Researcher: The target is a NIPSNAP protein from Paenibacillus: MGIVFAEYRIDAASRTDYLTWAAVLKQEHARLEVYEGTEQPNLFVEIWSGLSDEEYAALKTARIGGGGGEASDGPADGRLDGWRTMERWVVGGRGKIHMWQFKPIEAEKA

The starting nanobody, numbered sequentially, is: QVQLVESGGGLVQVGGSLRLSCVVSGSPFFGSDMGWYRQAPGKRREMVADIILGVLLKYAGSVKGRFTISRDNAKKTSYLQMNNVKPEDTGVYYCRLKKSRDYWGQGTQVTVSS

Modelled complex:
Amino acid sequence: MGIVFAEYRIDAASRTDYLTWAAVLKQEHARLEVYEGTEQPNLFVEIWSGLSDEEYAALKTARIGGGGGEASDGPADGRLDGWRTMERWVVGGRGKIHMWQFKPIEAEKA
Amino acid sequence: QVQLVESGGGLVQVGGSLRLSCVVSGSPFFGSDMGWYRQAPGKRREMVADIILGVLLKYAGSVKGRFTISRDNAKKTSYLQMNNVKPEDTGVYYCRLKKSRDYWGQGTQVTVSS
């Protein structure tokens, strides 16, 4: 069971809007935790627990696109206006949203 | 208070089409995990279609190619388009919204007749 990590910096002027958005996101997704840097204001990290490989790929495509994933299409299907909303608050835009999947390490020999 | 209200059920002939709707109130509505489930008499409630993270569509094997799940975020509504229906599609169809907990509608009956 692994995690999906997302990291980005929010523009200071957009902090209140971002926090409102993030609060809704946490209510919508029990698998999500969101953290802020204790020494780096407005640096945020999302930790997603229990996403499958397929879920990770779909979410990454929706959040940052172009990485070999396909854009969502079709009328009224899965459109991601809520996911794209936060891009305008990110310092450096969508290209500075860093998202990766991590797996548990195996125990080292004693 | 989160509420889910299904509509659009009814009688439909074999091979016909029907569109179910689920209106969600009392909750923000974006990126959510949501889906449609059904229960035939004497059977367990089963997944029909899911939208996961607002971006990933999954279908039960028995409905692939015939049913389509979609959503309209502005109207806070999920849809299940049922095409080429079969007698085995008969049952009560429930809308599900998964957040920190599961929310279910009261269900809408779909009856497929010849």
């Amino acid at each position: 069971m692994g995690i999906v990590f997302a990291e980005y910096r929010i523009d200071a002027a957009s902090r209140t809007d971002y926090l409102t958005w993030a609060a809704v996101l946490k209510q919508e997704h029990a698998r999500l935790e969101v953290y802020e840097g204790t020494e780096q204001p407005n640096l945020f990290v999302e930790i997603w627990s229990g996403l499958s490989d397929e879920e990770y790929a779909a979410l990454k495509t929706a959040r940052i696109g172009g990485g070999g994933g396909e854009a969502s299409d079709g009328p009224a299907d899965g459109r991601l206006d809520g996911w794209r909303t936060m891009e305008r608050w990110v310092v450096g835009g969508r290209g500075k949203i860093h998202m990766w999947q991590f797996k548990p390490i195996e125990a080292e020999k004693a | 208070q989160v509420q889910l209200v299904e509509s659009g059920g009814g009688l439909v002939q074999v091979g016909g089409s029907l569109r179910l709707s689920c209106v969600v109130s009392g909750s923000p509505f974006f990126g959510s995990d949501m889906g449609w489930y059904r229960q035939a008499p004497g059977k367990r409630r089963e997944m029909v279609a899911d939208i996961i993270l607002g971006v990933l569509l999954k279908y039960a094997g028995s409905v692939k190619g015939r049913f389509t799940i979609s959503r309209d975020n502005a109207k806070k509504t999920s849809y299940l388009q049922m095409n080429n229906v079969k007698p085995e599609d008969t049952g009560v169809y429930y809308c599900r919204l998964k957040k920190s907990r599961d929310y279910w509608g009261q269900g809408t009956q779909v009856t497929v007749s010849s």

Modeller: All structures and binding outcomes here are computed, not measured.

Researcher: If the starting nanobody acquires S100H, which way does binding move?

Modeller: Upward, most likely. Ser100 in CDR3 only grazes the target's Gln27 and Ala30. Histidine rests against both and hydrogen-bonds to the backbone of target Lys26, so its reach and polar ring probably outweigh a contact lost between binder Phe30 and target Val24. This mutant becomes the parent for what follows.

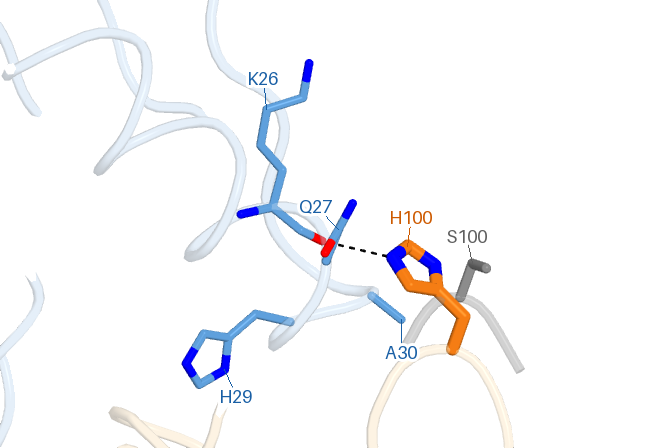
S100H near target Lys26, Gln27, His29 and Ala30, with the old side chain gray, the new one orange and target residues blue. The close-ups each come from a single predicted structure, whose polar contacts are dashed; only those that persist from model to model count as bonds in the text.

Researcher: What's the likely effect of P28I?

Modeller: Likely a gain in binding. Pro28 in CDR1 lies against target Val24, whereas isoleucine makes no lasting contact. The pose shifts, bringing binder Phe29 onto target Val24, Leu25 and Glu28, while binder Asp33 loses its salt bridge to target Arg31. The benefit seems indirect, perhaps from freeing the loop of proline's constraint. The parent now carries Ile28.

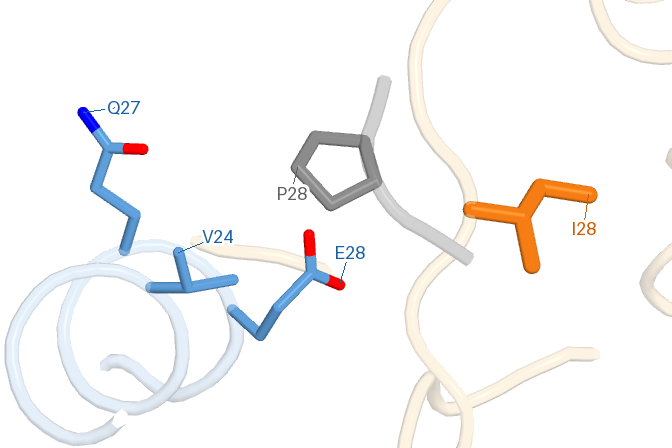
P28I with target Val24, Gln27 and Glu28.

Researcher: Would you expect G54N to destabilise the complex?

Modeller: Yes, it is likely destabilised. Gly54 in CDR2 has no stable target contact, and asparagine merely brushes target Gly82 and Trp83. The Asp33 salt bridge returns, but binder Phe29 leaves target Val24 and Leu25. The loop may need a backbone shape that glycine adopts more easily.

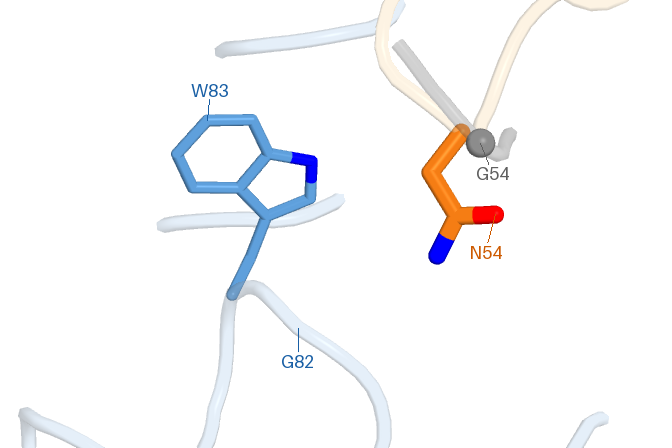
G54N beside target Gly82 and Trp83.

Researcher: Does F30L compromise binding relative to the parent?

Modeller: No, it is predicted to match it. Phe30 in CDR1 meets target Trp21, Gly82 and Trp83. Leucine keeps the first two and adds Val24, Leu25 and a backbone hydrogen bond to target His29, but binder Phe29 loses its contacts. The exchange appears even, and the parent stays.

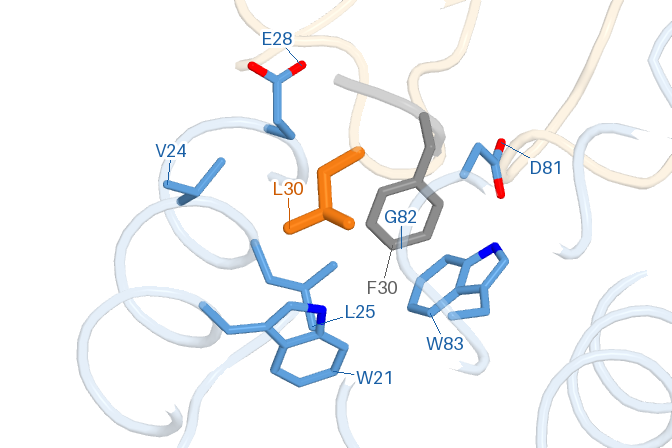
F30L among target Trp21, Val24, Leu25, Glu28, Gly82 and Trp83.

Researcher: Does the nanobody bind better with L53R?

Modeller: No, far worse by prediction. Leu53 in CDR2 nestles among target Trp48, Leu59 and Trp83, with a backbone hydrogen bond to Trp83. With arginine, no reliable binding arrangement emerges, plausibly because this hydrophobic pocket cannot accommodate a long, charged side chain.

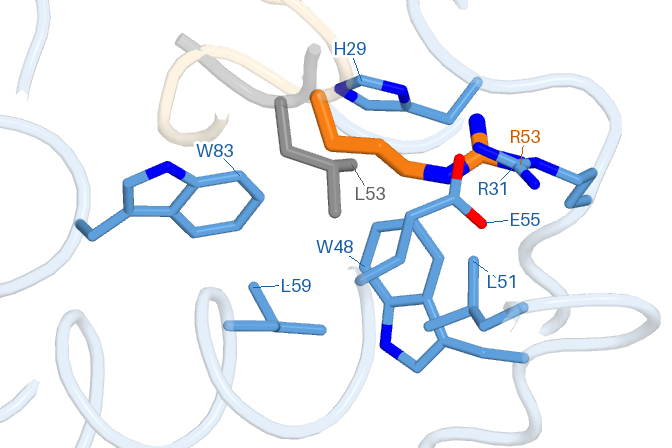
L53R laid onto the parent's pose, with target His29, Arg31, Trp48, Leu51, Glu55, Leu59 and Trp83.

Researcher: Suppose the parent acquires K98E. Where does binding go?

Modeller: Sharply downward, most likely. Lysine and glutamate at this CDR3 position both only skim target Glu28, so contacts don't explain it. Repulsion from that acidic residue is one possibility.

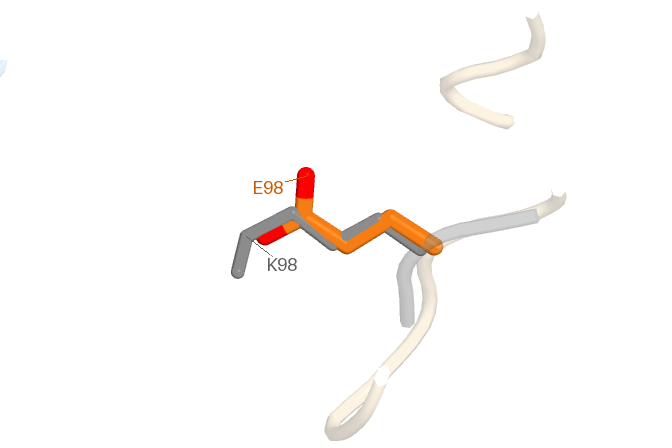
K98E, with no target residue close enough to draw.

Researcher: What should I expect from I51Y?

Modeller: Likely a loss in binding. Ile51 in CDR2 has no persistent target contact. Tyrosine reaches target Arg79, and binder Leu53 picks up target Leu51, but binder Phe30 comes away from target Trp21. The bulky ring may disturb how the loops sit, costing more than it adds.

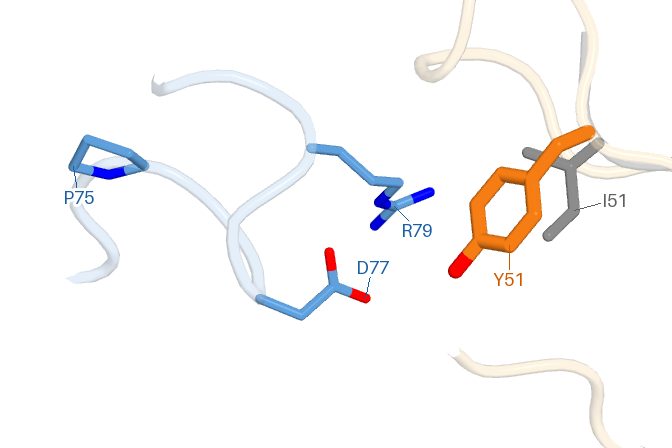
I51Y near target Pro75, Asp77 and Arg79.

Researcher: Would V55S destabilise the complex?

Modeller: Yes, severely, according to the prediction. Val55 in CDR2 covers target Ala58 and Ala62, and the serine mutant has no dependable placement. That nonpolar helix face presumably needs a hydrophobic partner, which a small hydroxyl side chain cannot supply.

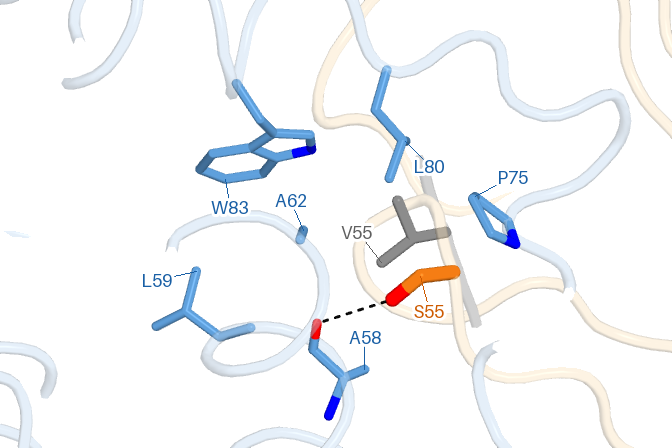
V55S with target Ala58, Leu59, Ala62, Pro75, Leu80 and Trp83.

Researcher: Does F29I compromise binding?

Modeller: Yes, it is expected to. Phe29 in CDR1 spans target Val24, Leu25 and Glu28, while isoleucine holds none of them. Binder Leu53 gains target Leu51 and Glu55, apparently too little compensation. In this pose, the ring's reach seems to matter beyond hydrophobicity alone.

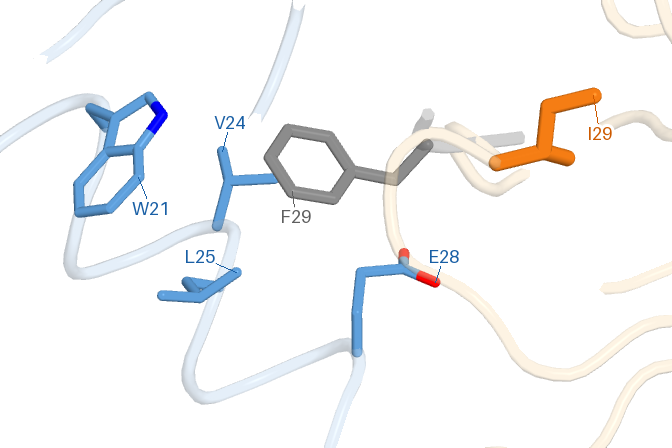
F29I facing target Trp21, Val24, Leu25 and Glu28.

Researcher: Is binding better with G31T+S32A+K99T?

Modeller: Yes, it is predicted to be better. In CDR1, Gly31 offers only a backbone hydrogen bond to target His29. Threonine fits against target Leu25, Gly82 and Trp83 and bonds to Glu28 and His29 through both backbone and side chain, a good match for its methyl and hydroxyl groups. Ala32 trades serine's side-chain bond to target Glu28 for a backbone bond and close contact. Thr99 in CDR3 still touches Glu28 but gives up lysine's salt bridge.

The pose shifts too: binder Phe29 disengages, Ile28 meets target Val24, and Phe30's backbone bonds to target Glu28. No single edit can take the credit, and all three enter the parent.

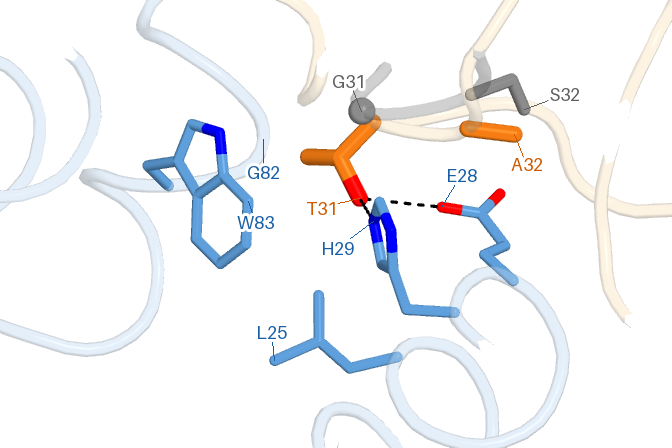
G31T+S32A with target Leu25, Glu28, His29, Gly82 and Trp83.

Researcher: If this parent acquires I28P, which way does binding move?

Modeller: Probably nowhere. Ile28 touches target Val24, and proline adds Gln27 and Glu28 without a predicted benefit. Isoleucine's earlier advantage thus seems to depend on the surrounding loop and pose. The parent keeps Ile28.

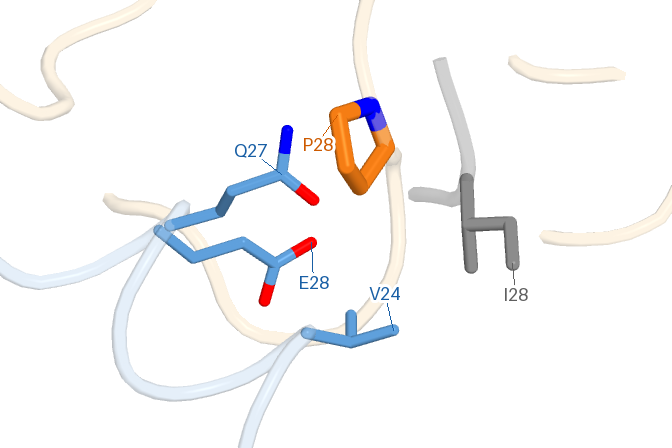
I28P beside target Val24, Gln27 and Glu28.

Researcher: What's the likely effect of F30G?

Modeller: Likely no real change. Phe30 contacts target Trp21 and Gly82 and bonds to Glu28 through its backbone, while glycine only grazes Glu28 and Arg79. Binder Ile28 and Ala32 lose interactions too, so contacts don't explain the tolerance. Binder Thr31 may anchor the loop well enough. The parent is unchanged.

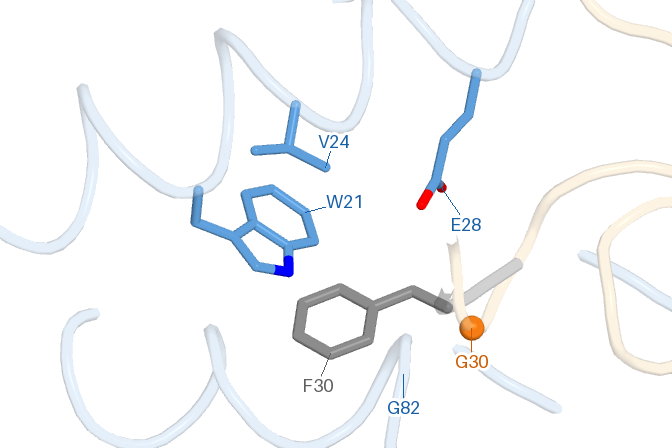
F30G with target Trp21, Val24, Glu28 and Gly82.

Researcher: Would you expect T31Y+D33Y+H100I to destabilise the complex?

Modeller: Yes, it is likely greatly destabilised, with no convincing docked arrangement. Tyrosine may be too large for Thr31's niche, and isoleucine's side chain cannot reproduce His100's bond to target Lys26. Asp33 only brushes target His29 and Arg31, though a ring there could crowd them. The blame can't be divided.

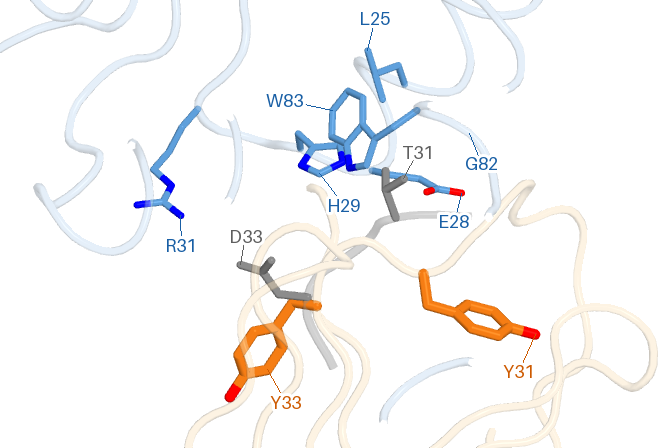
T31Y+D33Y near target Leu25, Glu28, His29, Arg31, Gly82 and Trp83.

Researcher: Does L56T compromise binding relative to the parent?

Modeller: Yes, heavily, in the model. Leu56 in CDR2 lies along target Glu54, Glu55 and Ala58. Threonine retains only Glu54, and binder Lys58 loses its salt bridge to that residue. Leucine's longer nonpolar side chain probably covers the glutamates' carbon stems and steadies the neighbouring ion pair.

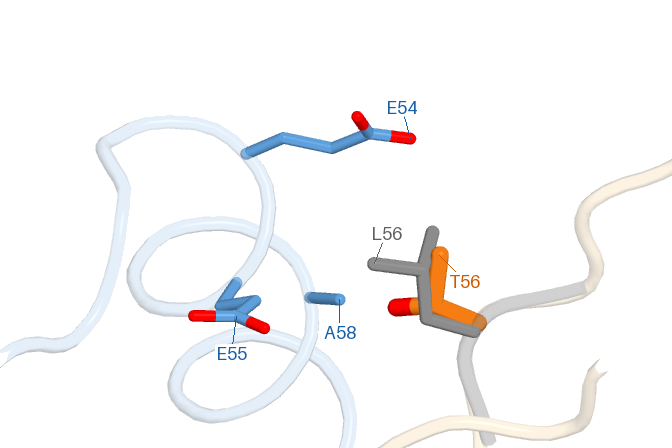
L56T against target Glu54, Glu55 and Ala58.

Researcher: Does the nanobody bind better with T31M+A32S+H100S?

Modeller: No, it is expected to bind much worse. Met31 keeps threonine's nonpolar contacts and adds target Trp21, but of the hydrogen bonds only the backbone one to His29 survives. Ser32 swaps alanine's close contact with target Glu28 for a side-chain bond. Ser100 loses the bond to target Lys26 and scarcely reaches Gln27 and Ala30. The earlier S100H result suggests this reversal contributes, but the edits aren't separated here.

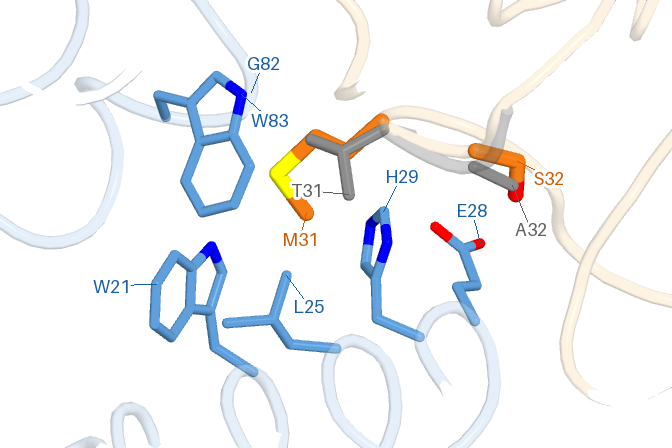
T31M+A32S with target Trp21, Leu25, Glu28, His29, Gly82 and Trp83.

Researcher: Suppose the parent acquires L57I. Where does binding go?

Modeller: It probably stays flat. Either side chain at this CDR2 position leans on target Arg79, suggesting that branching matters little. A new hydrogen bond from binder Asn73 to the backbone of target Gly78 brings no evident gain, so Leu57 stays.

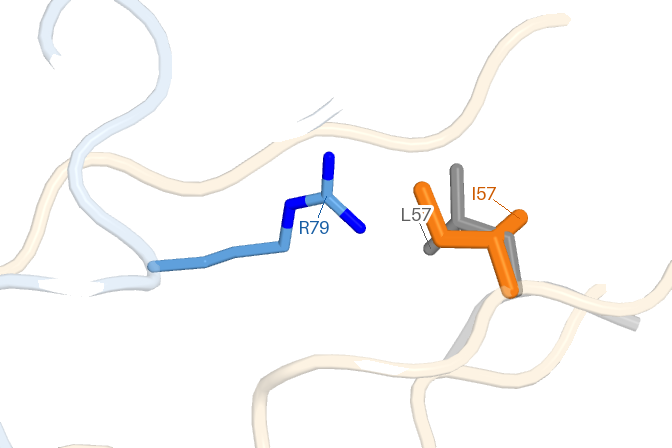
L57I next to target Arg79.

Researcher: What's the likely effect of I52Q?

Modeller: Likely a loss in binding. Ile52 in CDR2 presses against target Glu55, which glutamine hardly reaches. A compact nonpolar group seems to suit the glutamate's stem better than a flexible amide.

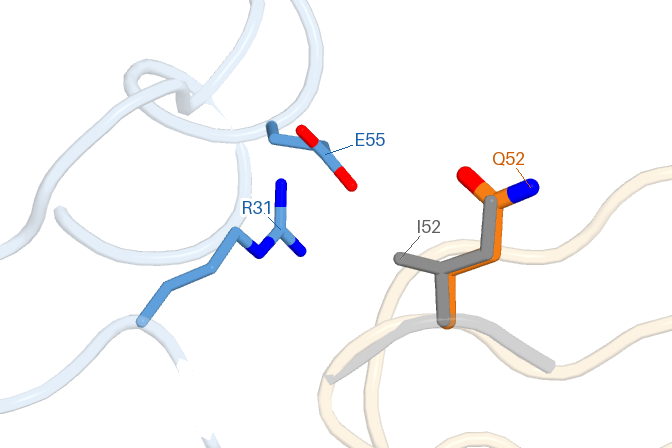
I52Q near target Arg31 and Glu55.

Researcher: Which design comes out best overall?

Modeller: The one carrying P28I+G31T+S32A+K99T+S100H, predicted to bind far better than the start, with a confidently modelled interface: QVQLVESGGGLVQVGGSLRLSCVVSGSIFFTADMGWYRQAPGKRREMVADIILGVLLKYAGSVKGRFTISRDNAKKTSYLQMNNVKPEDTGVYYCRLKTHRDYWGQGTQVTVSS

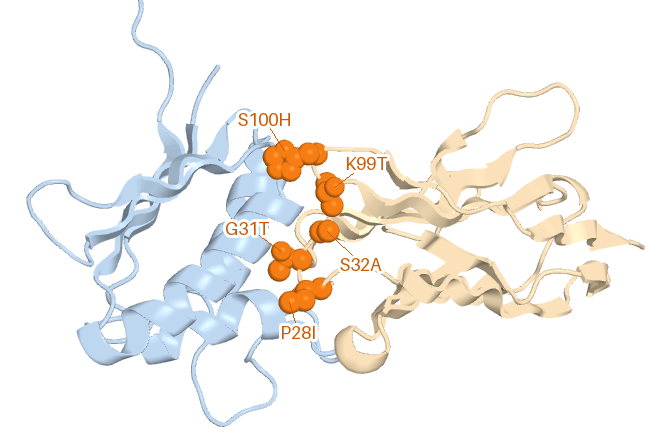
The final complex, with the target pale blue, the binder pale orange and side chains that differ from the start as orange spheres.

Researcher: So what does this target want from a binder?

Modeller: The predictions favor a hydrophobic CDR2: Leu53 in the pocket by target Trp48 and Trp83, Val55 over target Ala58 and Ala62, and Ile52 and Leu56 along the acidic helix, with binder Lys58 paired to target Glu54. They also favor His100 reaching the target's Lys26 backbone and, as a set, the small residues Thr31, Ala32 and Thr99 around target Glu28, with Thr31 also bonding to target His29.

Binder positions 28, 30 and 57 tolerate the alternatives tried in the final design, and Phe29's ring appears useful in the earlier pose. The predictions argue against polar or charged replacements for the CDR2 hydrophobes, tyrosine at binder position 51, asparagine at 54, glutamate at 98, and combinations that replace both Thr31 and His100.